The target was an Fe-S cluster protein from an unclassified Novosphingobium.

Target sequence, possibly a single domain: MLAAAMELTKYPWNEAYGLKGTARSRSCGSAIEICLSLDVDGNVSAIGLKPHACAVGQAAASIFAQGVVGLNRDQLRNARQSLATWLADGGFTPDWPGMALLEPAQKYPARHSAILLAWDAALDALSK

Starting minibinder: QFKKVIKEQVKYFKLFIKFNKFDSKKEKKLENQFYSTVEKYLKKHKKAKKKNEEEEEKLIKLLLKELDIILIAV

Predicted structure:
Amino acid sequence: MLAAAMELTKYPWNEAYGLKGTARSRSCGSAIEICLSLDVDGNVSAIGLKPHACAVGQAAASIFAQGVVGLNRDQLRNARQSLATWLADGGFTPDWPGMALLEPAQKYPARHSAILLAWDAALDALSK
Amino acid sequence: QFKKVIKEQVKYFKLFIKFNKFDSKKEKKLENQFYSTVEKYLKKHKKAKKKNEEEEEKLIKLLLKELDIILIAV
């Protein structure tokens, strides 16, 4: 988890990425700002992050960034739904690279909204 | 393998503390929890004079699990 949180430095903010979104968790006070660029087919081509999150939220944002390139809006919406279902019910972890690193946090409901922040911020960015 | 994992976790913890800029009480508490846990597993590793890869992997798993619990609380 700690190593994933510090991989955030690989995804610096870049003003050239024109789609911007935000999300905030009220349960732990975490927030995130995200900037995206899309290719001509509507797939994410690059991402920049400004997390103001707890340790779990920082790790989740890094894991999000590592898996998002090449995905479109519908794929992100589906992934967010699968993640929310896993957080609520447990079972098989979502099919997202590195998601296993978040498994210890599934048992802590107060951190669930922090895990969802990056997915929600990206969907916010894509809603524009 | 075990020493490499410890080095990496300490490196990332120092960056994590620097990045998050906790107040001095919270920072001190986190540092005490983190390094107390690291010291515990260093002692366990040293006690195991006859080490094999399976035993080191078991200690690594337990260490990372305890460190993750500390971080989830933050």

Every structure and binding outcome here was predicted from a model of the interface, and none was measured.

Following p.Phe16Ile + p.Ala73Trp + p.Val74Leu, the target was predicted to be bound worse than by the starting design, which remained the incumbent. The binder's Phe16, on helix 1, had rested against target Leu2, Met6 and Ala55, while its Ala73 made a backbone hydrogen bond to target Arg111. The variant could not be placed reliably, leaving the responsible substitution unknown.

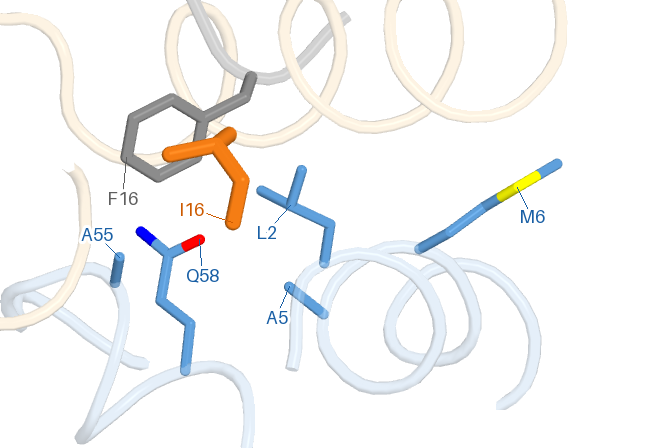
Binder p.Phe16Ile beside target Leu2, Met6 and Ala55, with the old side chain gray, the new one orange and target residues blue. Here and below, any dashes link polar atoms that lie close in one sampled model; only those that persist from model to model count as bonds in the text.

Predicted affinity after p.Gln9Leu + p.Phe16Trp + p.Val74Leu stood below that of the incumbent. The binder's Gln9 and Val74 had only grazed the target, whereas tryptophan enlarged a ring within the interface. No dependable pose emerged, and the loss could not be assigned to any one change.

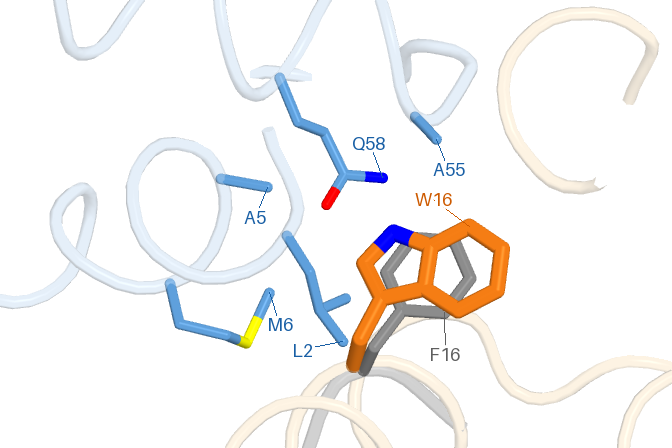
Binder p.Phe16Trp, overlaid on the earlier pose, near target Leu2, Met6 and Gln58.

The prediction marked p.Phe19Leu + p.Leu71Asp + p.Ala73Leu as probably a worse binder. The binder's Phe19 had lain against target Gln58, and its Leu71, on helix 3, against target Leu2 and Ala55. Burying aspartate's charge among these nonpolar side chains would plausibly be costly, though the new geometry was uncertain.

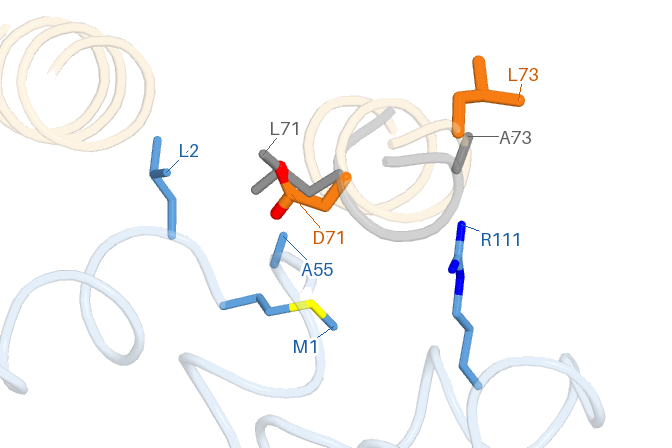
Binder p.Leu71Asp + p.Ala73Leu, overlaid on the earlier pose, near target Leu2, Ala55 and Arg111.

With p.Leu15Trp + p.Phe16Tyr + p.Asp68Glu in place, the modelled binder appeared to underperform the incumbent. Its Leu15 and Phe16 had shared target Met6, and its Asp68 had met target Met1. All the replacements were larger, so crowding was possible, but there was no trustworthy pose to confirm it.

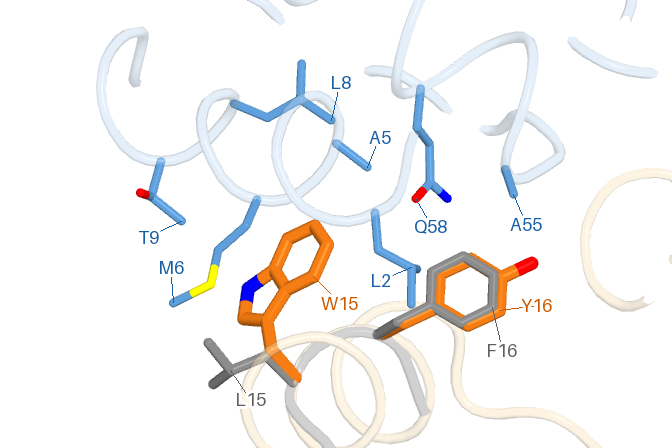
Binder p.Leu15Trp + p.Phe16Tyr around target Leu2, Met6 and Ala55.

Following p.Phe16Met + p.Leu71Ile, the binder was expected to hold the target less tightly. Both original residues had contacted target Leu2 and Ala55. The replacements remained nonpolar yet gave no settled binding mode, suggesting that this patch was sensitive to shape as well as hydrophobicity.

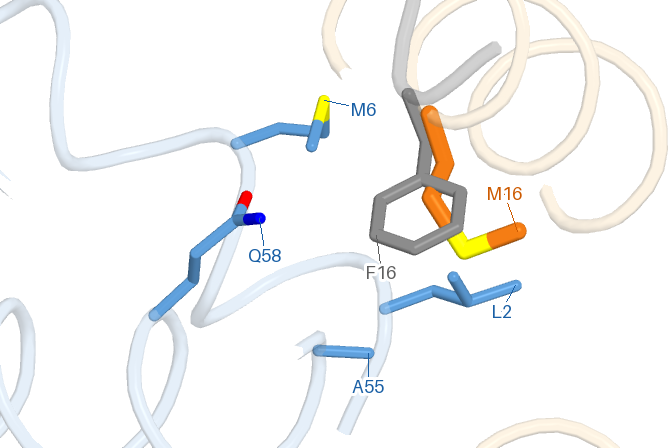
Binder p.Phe16Met beside target Leu2, Met6, Ala55 and Gln58.

Following p.Phe13Met + p.Phe16Trp, the target was predicted to be bound better, and this variant became the incumbent. The binder's Trp16 kept the packing on target Leu2, Met6 and Ala55 and added a hydrogen bond to target Gln58, presumably through the indole NH that phenylalanine lacks. Binder Met13, like its predecessor, only brushed target Leu2. Elsewhere, binder Phe19 gained contact with target Leu8, and binder Phe34 with target Leu2. Tryptophan had lost earlier in different company, so the accompanying substitutions evidently mattered.

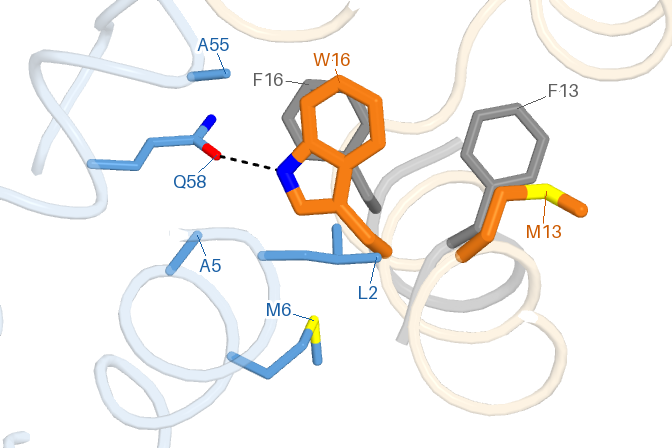
Binder p.Phe13Met + p.Phe16Trp near target Leu2, Met6, Ala55 and Gln58.

Computed affinity after p.Gln9His + p.Phe19Met + p.Ile69Leu stood about level with that of the incumbent, which was retained. Binder Met19 gave up the phenylalanine's packing on target Met6 and Leu8, while binder Leu69 drew closer to target Tyr108. Loss and gain may have cancelled, with binder position 9 remaining peripheral.

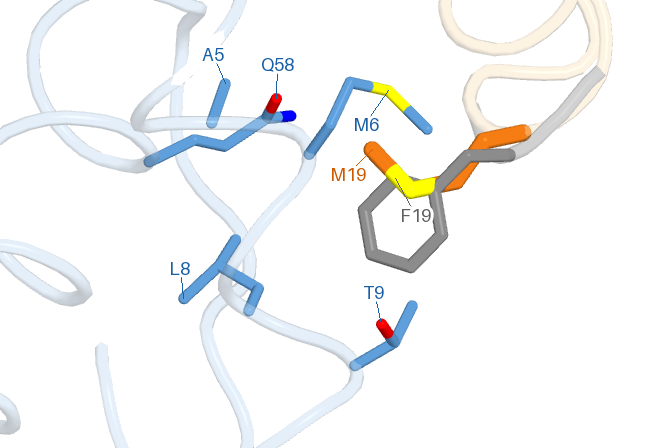
Binder p.Phe19Met near target Ala5, Met6, Leu8 and Gln58.

The model rated p.Leu15Val + p.Asp68Asn + p.Leu71Ile as probably a worse binder. The substitutions shortened the side chain on target Met6, removed a charge beside target Met1 and Pro104, and moved a branch point against target Met1, Leu2 and Ala55. Each was conservative, but together they left the binder's placement in doubt.

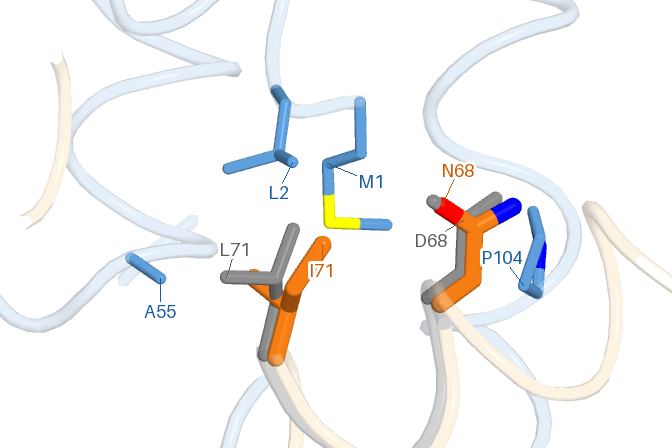
Binder p.Asp68Asn + p.Leu71Ile beside target Met1, Leu2, Ala55 and Pro104.

With p.Ile6Val + p.Gln9His + p.Lys65Tyr in place, the binder was predicted to outbind the incumbent, and all three were carried forward. Binder Tyr65 settled on target Pro104, where lysine had made no lasting contact, and binder Ile69 now engaged target Tyr108. Aromatic rings stack well on proline, making tyrosine a plausible contributor, although it was not tested alone. Binder Val6 stayed off the interface, and His9 only skimmed target Leu2.

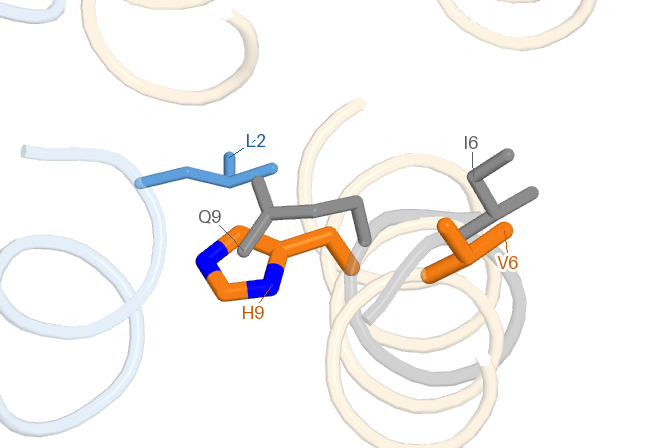
Binder p.Ile6Val + p.Gln9His with target Leu2.

Following p.Leu15Tyr + p.Phe19Met + p.Ile72Glu, the target was predicted to be bound far worse than by the incumbent. Binder Ile72 had nestled among target Met1, Val56, Pro104, Ala105 and Tyr108, with a backbone hydrogen bond to target Arg111. A carboxylate probably suited that largely nonpolar pocket poorly. However, no credible pose was found, and the helix 1 changes could also have contributed.

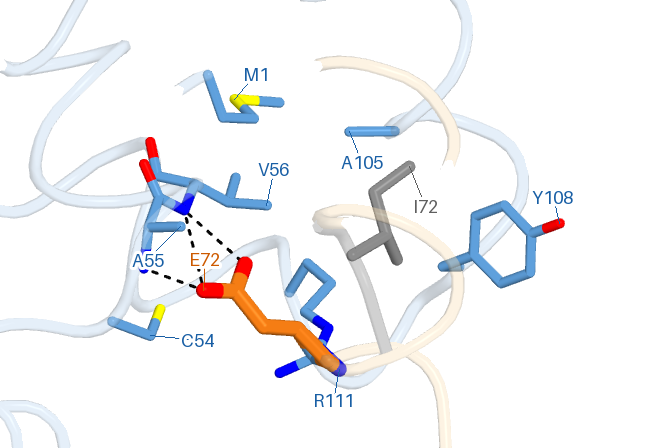
Binder p.Ile72Glu among target Met1, Val56, Ala105, Tyr108 and Arg111.

Predicted affinity after p.Phe19Met + p.Lys47Asn + p.Val74Ile stood above that of the incumbent, which this variant replaced. By then binder Phe19 only grazed target Gln58, whereas Met19 lay against target Met6, perhaps helped by its flexibility. Binder Asn47 made no stable contact, and Ile74 stayed at the fringe of target Arg111. Met19 had also appeared in a tie and a loss, so any benefit seemed to depend on context.

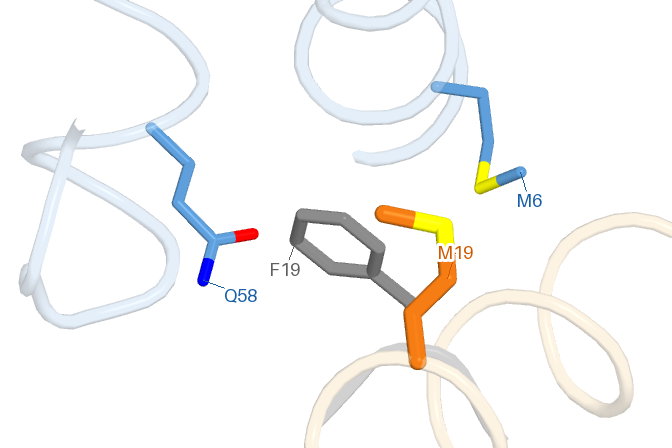
Binder p.Phe19Met beside target Met6 and Gln58.

The prediction marked p.Leu71Met + p.Ile72Gln + p.Ala73Gly as probably a far worse binder. Glutamine brought a polar amide to the pocket that binder Ile72 had filled, methionine reshaped the contact with target Met1, Leu2 and Ala55, and glycine may have loosened the end of helix 3. Without a reliable complex, these explanations remained inferences.

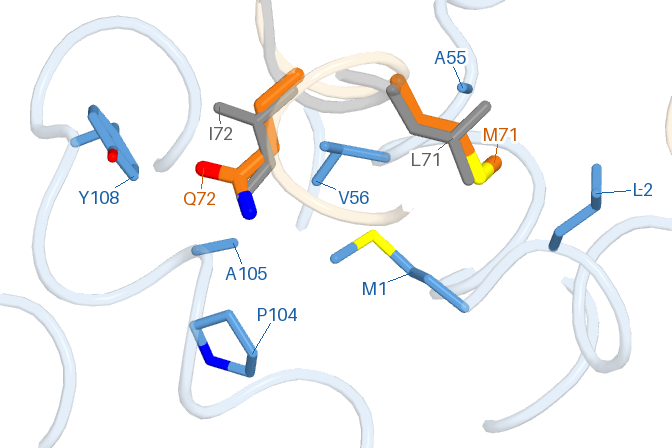
Binder p.Leu71Met + p.Ile72Gln among target Met1, Leu2, Val56 and Tyr108.

With p.Tyr12Leu + p.Phe34Leu + p.Leu71Gln in place, the modelled binder appeared to fall far short of the incumbent. All three original residues had packed against target Leu2, and binder Tyr12 had also covered target Ala3 and Met6. Removing rings and adding an amide plausibly broke up this hydrophobic cluster, although the resulting contacts could not be established.

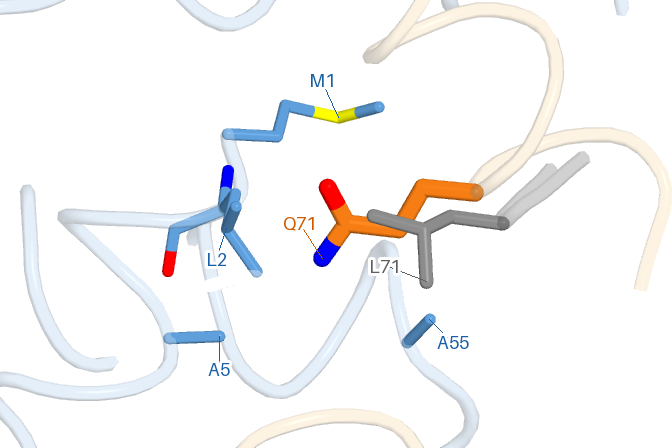
Binder p.Leu71Gln beside target Met1, Leu2, Ala5 and Ala55.

Following p.Trp16Phe + p.Leu63Phe + p.Ile69Glu, the binder was expected to grip the target less tightly. Binder Phe16 kept the nonpolar packing but lost the hydrogen bond to target Gln58, and binder Phe63 stayed clear of the target. Binder Glu69 gained a salt bridge to target Lys107 and a hydrogen bond to target Tyr108, while binder His9 and Met13 closed on target Leu2 as Phe34 withdrew. The decline despite these gains supported a role for Trp16 without isolating it.

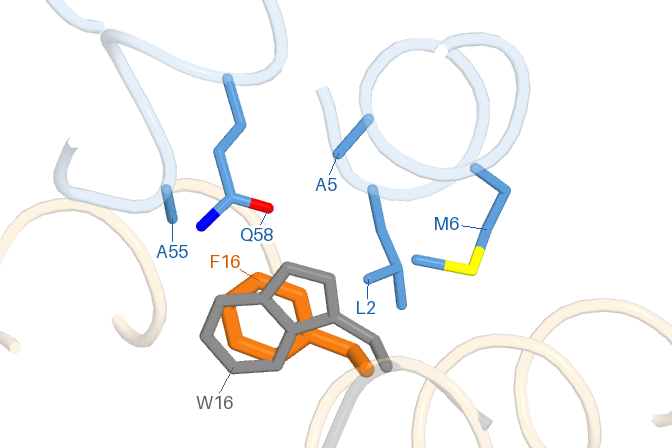
Binder p.Trp16Phe beside target Leu2, Met6, Ala55 and Gln58.

Following p.Ser24Lys + p.Lys29Arg, the target was predicted to be bound about as well as by the incumbent, and neither substitution was kept. Both helix 2 positions lacked persistent target contacts before and after. Binder Phe34 lost its contact with target Leu2, hinting that this interaction was dispensable.

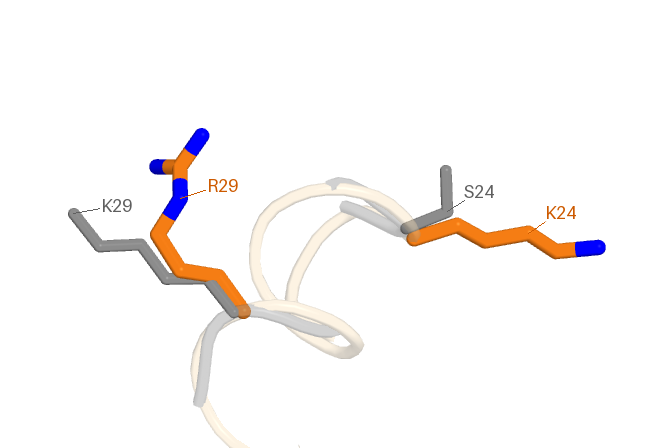
Binder p.Ser24Lys + p.Lys29Arg, with no target residue near enough to draw.

Computed affinity after p.Met19Leu + p.Leu71Ile + p.Ile72Gly stood far below that of the incumbent. Glycine left no side chain for the pocket around target Val56, Ala105 and Tyr108, while the other substitutions altered residues facing target Met6 and Leu2. The variant had no convincing pose, but an unfilled pocket was a plausible cause.

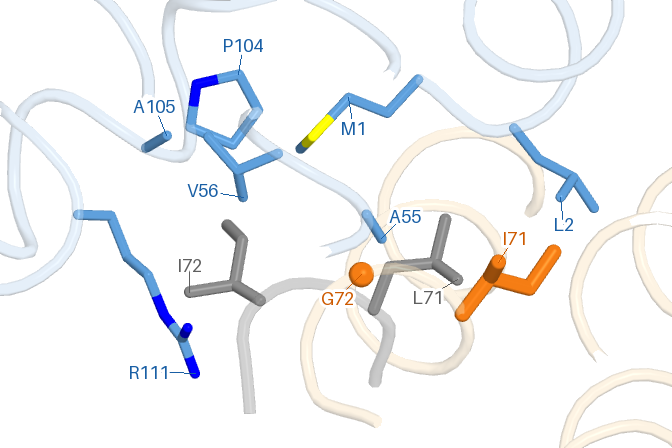
Binder p.Leu71Ile + p.Ile72Gly, overlaid on the earlier pose, near target Met1, Leu2, Val56 and Ala105.

The model rated p.Leu67Ile + p.Ala73His as probably a better binder, and it became the incumbent. Binder Ile67 reached target Leu2, which leucine had not steadily touched. Binder His73 set its ring against target Tyr108, whereas alanine had only brushed target Arg111. These gains apparently outweighed the contacts lost between binder Phe34 and target Leu2 and between binder Ile72 and target Val56.

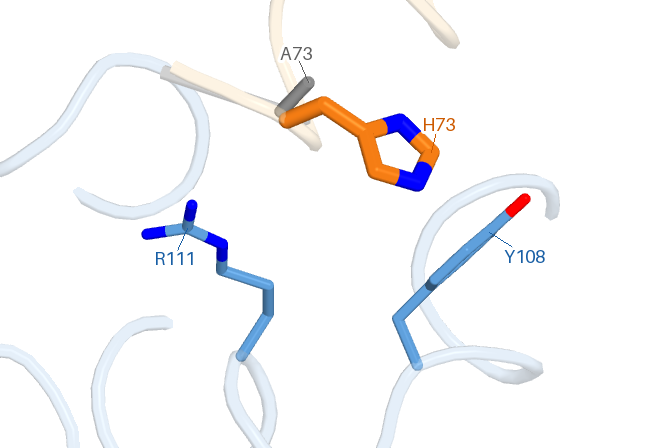
Binder p.Ala73His beside target Tyr108 and Arg111.

With p.Glu8Lys + p.Asn32Lys + p.Tyr41Asn in place, the binder was predicted to outbind the incumbent, and the substitutions were kept. None of these positions touched the target consistently before or after. The binder became more positively charged, but its contacts did not explain the improvement.

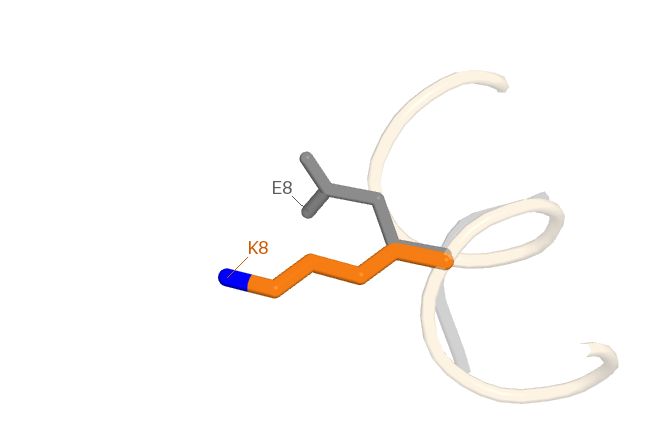
Binder p.Glu8Lys, with no target residue within drawing distance.

That variant was the best overall, with a confidently modelled interface and far better predicted binding than the starting design.

Final sequence: QFKKVVKKHVKYMKLWIKMNKFDSKKEKKLEKQFYSTVEKNLKKHKNAKKKNEEEEEKLIKLLLYEIDIILIHI

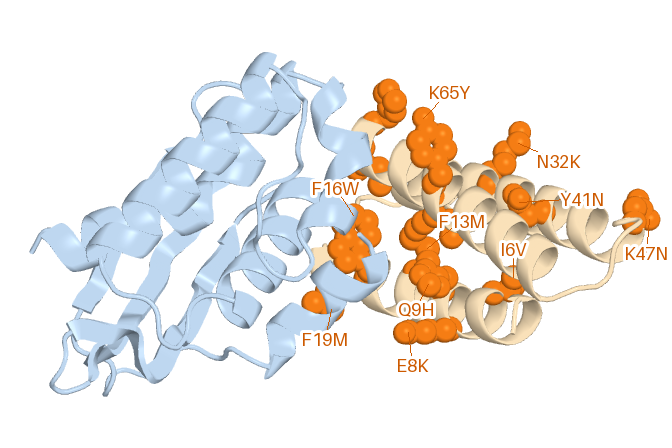
The final complex, with the target pale blue, the binder pale orange and side chains that differ from the start as orange spheres.

The predictions favored a mostly nonpolar interface carried by binder helices 1 and 3. On helix 1, Tyr12 and Trp16 spanned target Leu2 and Met6, supported by His9 and Met13 on the former and Leu15 and Met19 on the latter. Binder Trp16 and Asn20 hydrogen bonded to target Gln58, so position 16 seemed best served by a large ring with a well-placed donor.

On helix 3, the predictions favored leucine at 71 against target Met1, Leu2 and Ala55, and isoleucine at 72 in the adjoining pocket, where the final model again showed contact with target Val56 alongside the backbone bond to target Arg111. Binder Asp68 hydrogen bonded to the backbone of target Met1. Around this core, rings at binder positions 65 and 73 met target Pro104 and Tyr108, and isoleucines at 67 and 69 met target Leu2 and Tyr108.

The changes to avoid were charged or polar side chains at binder positions 71 and 72, glycine at 72, and isoleucine, methionine or tyrosine at 16. Every variant that replaced Tyr12, Leu15, Asp68 or Leu71 also lost predicted affinity, even when the change was conservative. Because substitutions always came in groups, these preferences rested on combinations, with the most consistent support for keeping Leu71 and Ile72.